Client: Which surface of the target does this nanobody cover?

Consultant: A mostly helical patch, with a short stretch of loop, on a response regulator from Pedobacter. All structures here are computed, and each effect reflects a model's assessment of the interface rather than a measurement.

Client: The target sequence is: MKKSTSNKWSCAVVDDDATMVTVLENYISQISKLKLVGSYTDPKEALNKLGQGQEVDFLFLDIKMEISGLDMARMLRNKINHIIFITAYKQFALEAFQVHCDHYLVKPVDFSKFLSAINDVVKRKRRQEILTAGFESKETY

The starting nanobody is: EVQLVESGGGLVQAGGSLRLSCVASGITISSRPLAWYRQPPGNERDWVATIYDTKKYYADSVKGRFTVSRDNAKNTLYLQMNSLEPEDTATYYCWDSDDDIWGQGTLVTVSS

A model of the two together, with the target as the first chain:
């Protein structure tokens, strides 16, 4: 039971294409609000580490792997705050929605699209927090 | 309250077989992913197997020797372990990912 003391969002990458992992690591390194806590080309190792680790704020997850990213998303739902699929395949978008993914990106993904997806998730989370806090935090000062 | 209770561990000779059980209460196991992990003495916990719906996934070290299954009527998860090796010595835990609940563990010791 460890609490994060960082003011950064923790994130992990899972994609069995090592080139794609390198690309995403590079994108993450350009975003000061993110901290990479794991990157995996083997979904079995990802499941091993992420299933028993601390909560992770963002998971960037491919779909077509030895363990399907859709199955991993379902298995890791309570360990990951936000799941963003990054995959070559458009046809899984409905299934991704059913596992409550936060965003779905079709490869190739440039830095602009990657950053935009994260910002959309953050903006949506902030709106939800404001609506919840508005009923509890109505103070005149 | 969600509880998971493992049983069936014990001492077994290398090459032997053992079946572990994980009885769940407070949830219905048929609708959720469930997993087995193990913690060898002095080491970190390692993933062993997952069952979700009809899909089963295994760690490379146990593939072909271990089989995960469930009995929905008994609300019980099983791990059938065949061709046991001394390296399989560990405390075995079941995990409910939906509630992030672990069992207390059952010790398996494989002697050479």
């Amino acid at each position: 039971m460890k609490k994060s003391t960082s003011n950064k969002w923790s994130c992990a990458v899972v994609d069995d294409d090592a080139t794609m992992v390198t690309v995403l690591e590079n994108y993450i390194s350009q975003i000061s609000k993110l901290k990479l806590v794991g990157s995996y080309t083997d979904p079995k190792e990802a499941l091993n580490k992420l299933g028993q680790g601390q909560e992770v704020d963002f998971l960037f997850l491919d779909i077509k792997m030895e363990i399907s990213g859709l199955d991993m998303a379902r298995m890791l739902r309570n360990k990951i705050n936000h799941i963003i699929f990054i995959t070559a395949y458009k046809q899984f978008a409905l299934e991704a929605f059913q596992v409550h993914c936060d965003h779905y990106l079709v490869k190739p993904v440039d830095f602009s699209k990657f950053l935009s997806a994260i910002n959309d998730v953050v903006k949506r989370k902030r709106r939800q927090e404001i609506l919840t806090a508005g009923f509890e935090s109505k103070e005149t000062y | 309250e969600v509880q998971l209770v493992e049983s069936g561990g014990g001492l077994v000779q290398a090459g032997g077989s053992l079946r572990l059980s994980c009885v769940a209460s407070g949830i219905t196991i048929s609708s959720r992913p469930l997993a087995w992990y193990r913690q060898p003495p002095g080491n970190e916990r390692d993933w062993v197997a997952t069952i979700y719906d009809t899909k089963k996934y295994y760690a490379d070290s146990v593939k072909g020797r271990f089989t995960v299954s469930r009995d929905n009527a008994k609300n019980t998860l099983y791990l059938q372990m065949n061709s046991l090796e001394p390296e399989d010595t560990a405390t075995y835990y079941c995990w409910d990912s939906d509630d992030d609940i672990w069992g207390q563990g059952t010790l398996v010791t494989v002697s050479s």

Numbering runs sequentially along each chain, without an antibody scheme. How does the first trial, S97T/D98E in CDR3, fare?

Consultant: Predicted affinity is much lower. Both positions keep their backbone hydrogen bonds to target Asn78, and Glu98 retains the salt bridge to target Arg74. Thr97 still rests against target Met75 but loses serine's hydrogen bond to its backbone. Either mutation could be responsible.

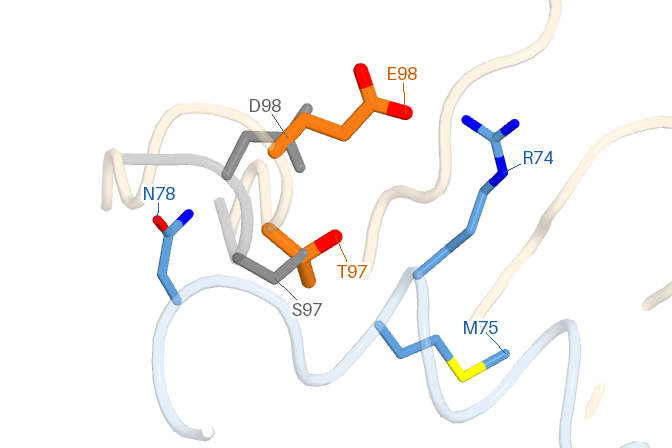
S97T/D98E near target Arg74, Met75 and Asn78, with old side chains gray, new ones orange and target residues blue. The close-ups each come from a single predicted structure, whose polar contacts are dashed; some don't hold up in repeat predictions, and the text doesn't count them.

Client: What about R32H/Y58Q, in CDR1 and CDR2?

Consultant: Predicted binding is essentially unchanged, so the starting design remains the baseline. Position 32 loses a glancing contact with target Arg74, while position 58 goes from brushing target Lys44 to a backbone hydrogen bond with it. Binder Lys63 loses its salt bridge to target Glu66, so gains and losses may cancel.

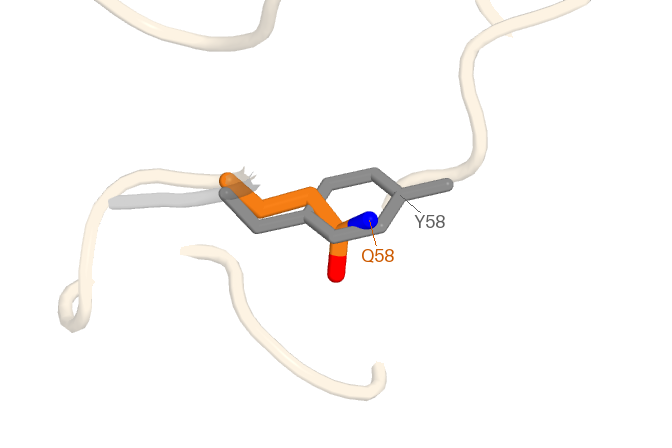
Y58Q, with no target residue near enough to draw.

Client: And D100W in CDR3?

Consultant: It is computed to be strongly unfavorable. Asp100 forms a salt bridge with target Lys79. Tryptophan lies against that lysine, but packing apparently cannot replace the charge pairing.

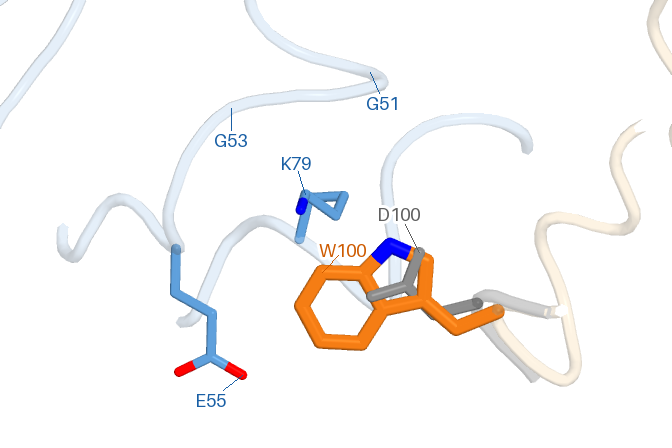
D100W with target Gly51, Gly53, Glu55 and Lys79.

Client: What does R32L do?

Consultant: It is predicted to weaken binding. Arg32 only grazes target Arg74, and leucine has no lasting contact. Histidine also loses that touch without an overall penalty in its paired trial, so the contacts don't explain this.

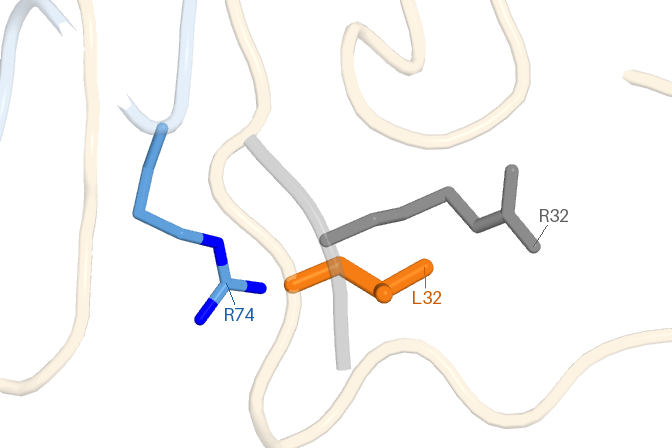
R32L beside target Arg74.

Client: How about Y57I in CDR2?

Consultant: Predicted binding is sharply reduced. Tyr57 lies against target Ile67, Asp71 and Met75 and hydrogen-bonds to Asp71. The variant cannot be placed reliably, perhaps because isoleucine lacks both the broad ring and the hydroxyl.

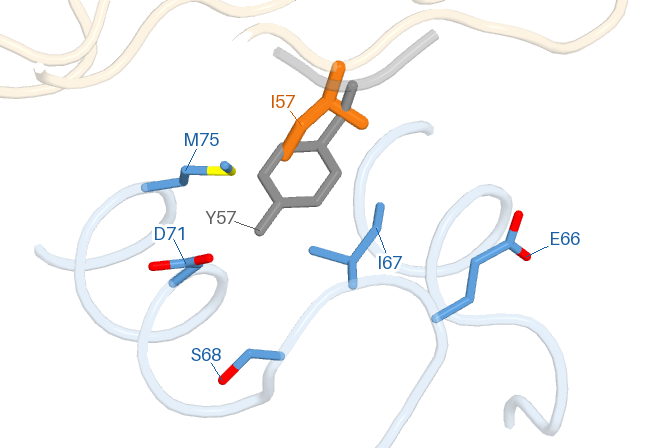
Y57I with target Ile67, Asp71 and Met75.

Client: And Y52R/Y57F, both in CDR2?

Consultant: Predicted affinity is far lower. Phe57 keeps target Ile67 and Met75 but loses its contacts with Asp71, including the hydrogen bond. Arg52 gains a salt bridge to Asp71, yet puts a positive charge against target Arg74, where Tyr52 packs uncharged. Repulsion and the missing hydroxyl are both plausible causes.

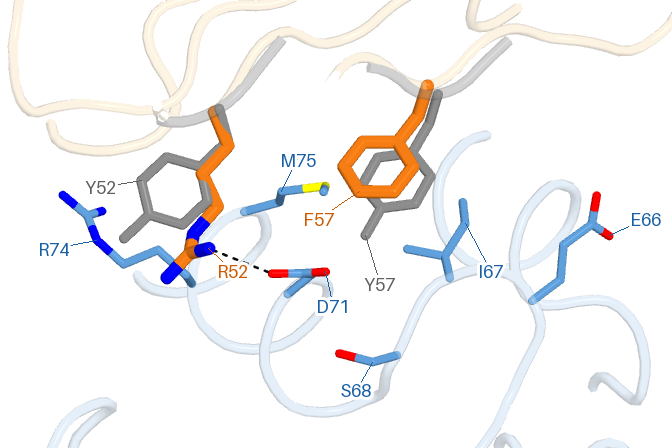
Y52R/Y57F with target Ile67, Asp71, Arg74 and Met75.

Client: What happens with P33N in CDR1?

Consultant: It is predicted to weaken binding greatly. Pro33 sits against target Arg74 and Met75, whereas asparagine keeps only Met75. Binder Trp95 also loses contact with target Gly51. A like-charge approach between binder Asp60 and target Glu66 disappears, evidently without compensating.

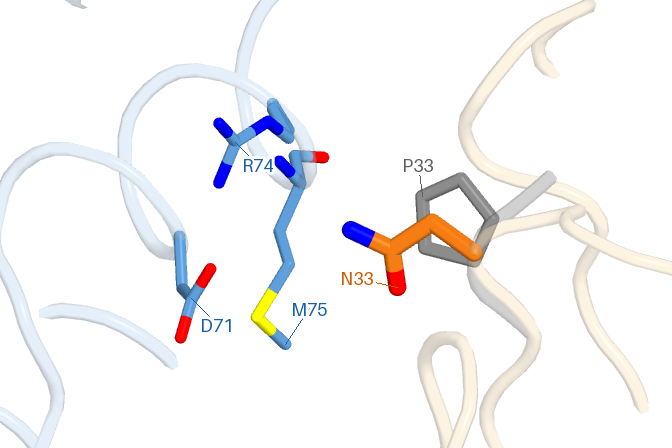
P33N near target Asp71, Arg74 and Met75.

Client: And P33T?

Consultant: This mutation is computed to be very unfavorable too. Threonine likewise keeps only target Met75, and binder Asp98 loses its salt bridge to target Arg74. Proline's rigid ring may help organize this region.

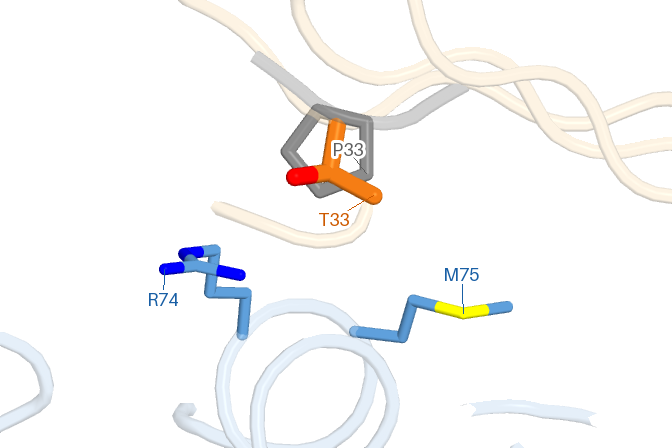
P33T beside target Arg74 and Met75.

Client: What comes of T50I/Y58E in CDR2?

Consultant: Predicted binding is reduced. Ile50 adds target Leu47 to threonine's contact with Met75, while Glu58 loses the faint touch on target Lys44. Binder Asp46 and Trp47 gain hydrogen bonds to target Asn48 and the Lys44 backbone, respectively. These mostly added contacts leave the decline unexplained.

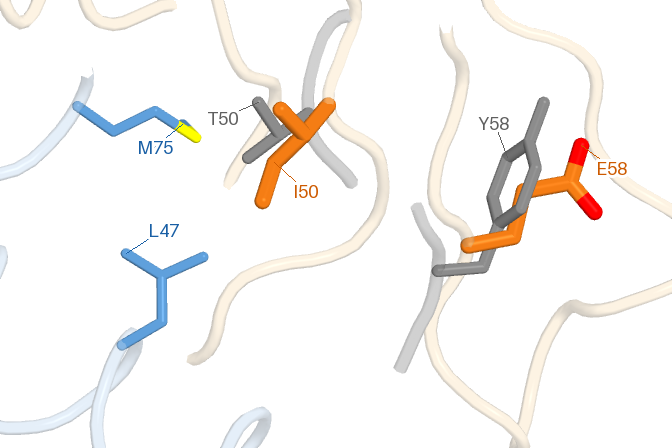
T50I/Y58E with target Leu47 and Met75.

Client: How does S97Y fare?

Consultant: It is predicted to strengthen binding and joins the baseline. Tyrosine gives up serine's hydrogen bond to the target Met75 backbone, but keeps the Met75 packing and the backbone bond to target Asn78, and reaches target Leu47. Its ring probably covers this hydrophobic patch more fully.

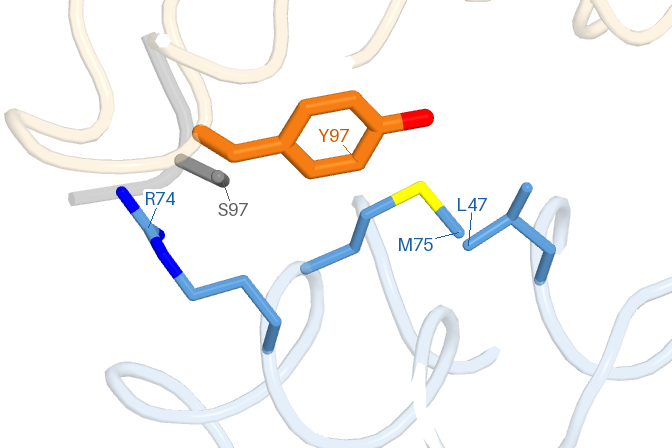
S97Y with target Leu47, Arg74 and Met75.

Client: With Tyr97 in place, what about D98E alone?

Consultant: Predicted affinity is much lower. Here Asp98 forms salt bridges with target Arg74 and Arg77; glutamate loses both, keeping only the backbone bond to Asn78. Arg74 also loses contact with binder Pro33 and gains a hydrogen bond with binder Tyr52, while binder Lys63 nears the like-charged target Lys44. The mutation preserves charge, so the extra length is the likely problem.

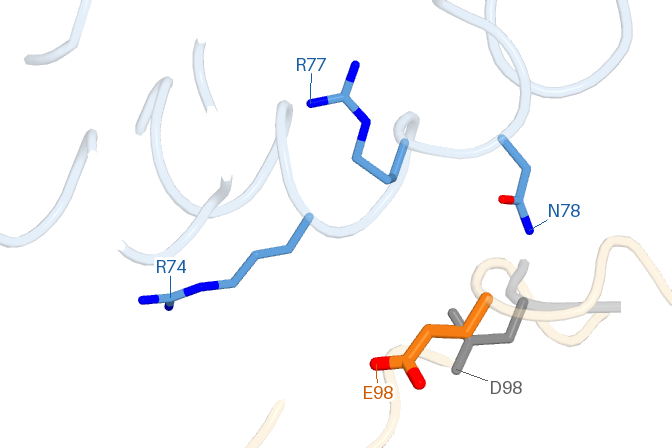
D98E with target Arg74, Arg77 and Asn78.

Client: And W95T in CDR3?

Consultant: Predicted binding is improved, and the baseline now carries S97Y/W95T. Trp95 touches target Gly51, whereas threonine makes no persistent target contact. Binder framework residue Arg45 gains a hydrogen bond to target Gln52, so removing bulk may let neighboring residues settle better.

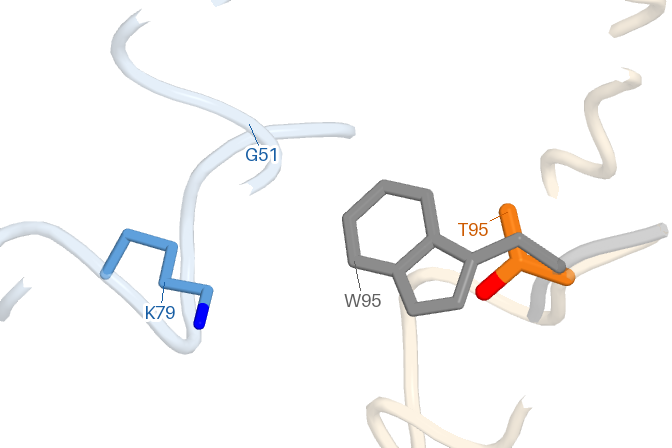
W95T near target Gly51 and Lys79.

Client: What does Y57Q/Y97Q do?

Consultant: The pair is computed to be highly unfavorable. In the baseline, Tyr57 contacts target Ile67 and Asp71, and Tyr97 covers target Met75. With two flexible, polar glutamines, no dependable binding arrangement emerges. Losing the rings may be why, though their contributions cannot be separated.

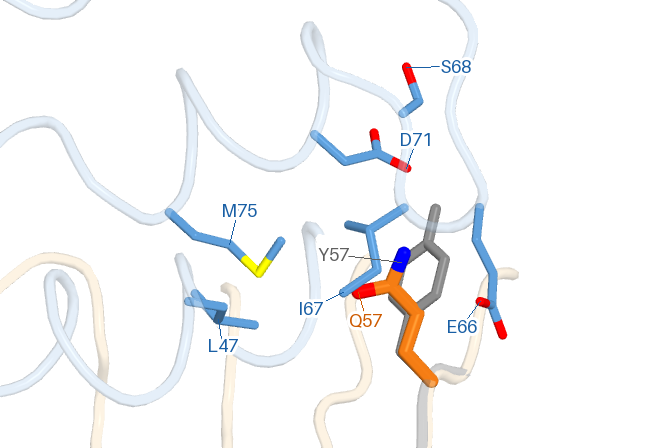
Y57Q laid onto the earlier design's pose, near target Ile67, Asp71 and Met75.

Client: How about Y97L?

Consultant: Predicted binding is greatly reduced. Leucine touches target Met75 just as tyrosine does, so the contacts offer no clear cause. Hydrophobicity alone seems insufficient here.

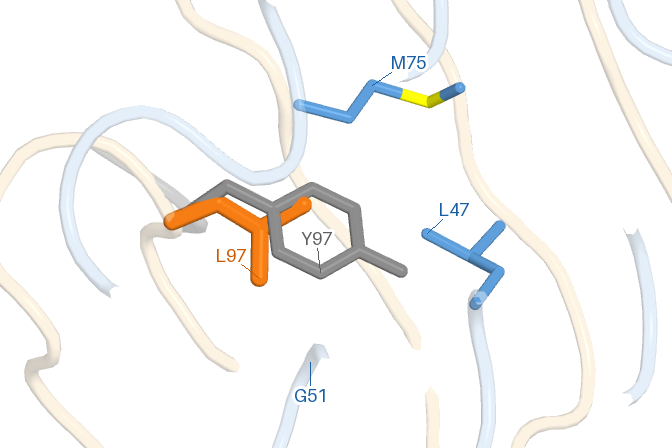
Y97L with target Leu47, Gly51 and Met75.

Client: And P33N on this baseline?

Consultant: Predicted affinity is again far lower. Asparagine keeps target Met75 and trades proline's packing against target Arg74 for a hydrogen bond to its backbone. That fits a need for proline's shape or rigidity.

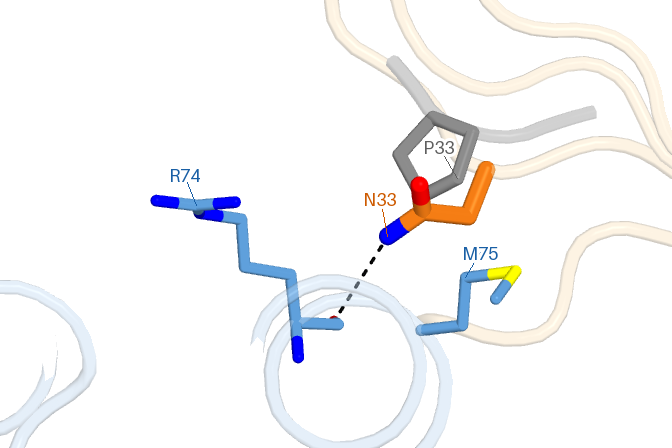
P33N beside target Arg74 and Met75.

Client: What about Y52I/D99S, in CDR2 and CDR3?

Consultant: Predicted affinity is higher, and both mutations are kept. Ile52 lies against target Asp71 and Arg74, as the baseline's tyrosine does, and position 99 still only skims target Asn78. Arg74 gains a salt bridge with binder Asp53 and a hydrogen bond with the backbone of binder Ser31. Meanwhile, binder Pro33 loses its packing against Arg74 and Met75, and binder Lys55 its packing against Asp71. The rearrangement around Arg74 may explain the gain, but neither mutation can be credited alone.

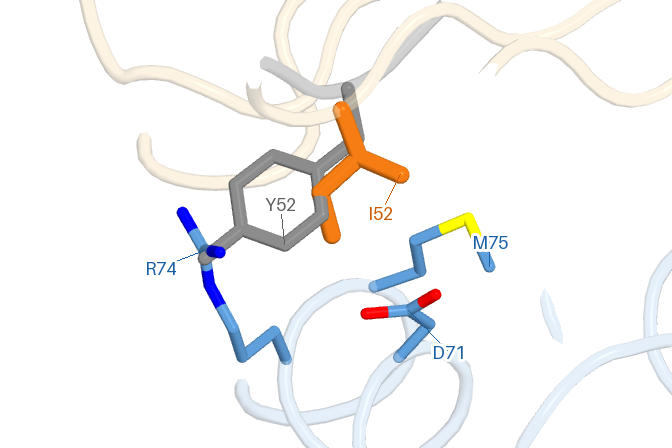
Y52I with target Asp71, Arg74 and Met75.

Client: Which design is best overall?

Consultant: The one carrying Y52I/W95T/S97Y/D99S, with a confidently modelled interface and much higher predicted affinity than the start. Its sequence is: EVQLVESGGGLVQAGGSLRLSCVASGITISSRPLAWYRQPPGNERDWVATIIDTKKYYADSVKGRFTVSRDNAKNTLYLQMNSLEPEDTATYYCTDYDSDIWGQGTLVTVSS

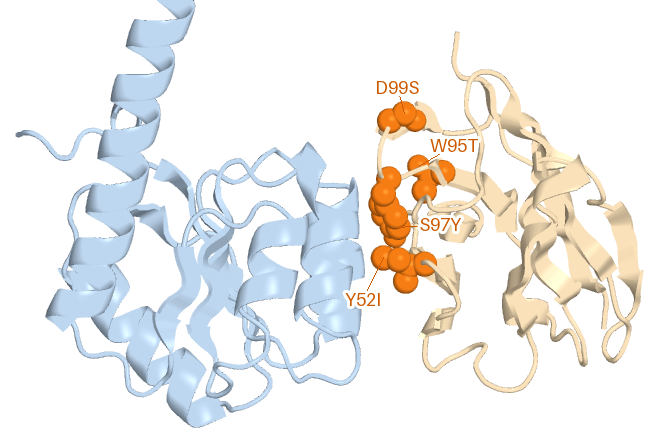
The final complex, with the target pale blue, the binder pale orange and the changed side chains as orange spheres.

Client: So what does this target want from a binder?

Consultant: The predictions favor aromatic cover for its hydrophobic spots and matching charges around them. That means tyrosine at binder position 57, against target Ile67 and hydrogen-bonded to Asp71, and tyrosine at 97, against target Met75. They favor aspartate at 100 for target Lys79, aspartate over glutamate at 98, and proline at 33, although the final model lacks Asp98's salt bridges and Pro33's packing. Threonine is preferred to tryptophan at 95, and Ile52 with Ser99 is favored as a pair.

In the modelled framework, binder Trp47 lies against target Lys44, Leu47 and Asn48, and binder Tyr37 and Arg45 meet target Gln52. Binder Glu44, Asp60 and Lys63 pair with target Lys49, Lys44 and Glu66, respectively. No trial mutates these positions.

The predictions argue against replacing Pro33, removing the rings at 57 and 97, lengthening Asp98, or putting tryptophan at 100 or leucine at 32. More tentatively, they discourage a positive charge at 52, beside target Arg74.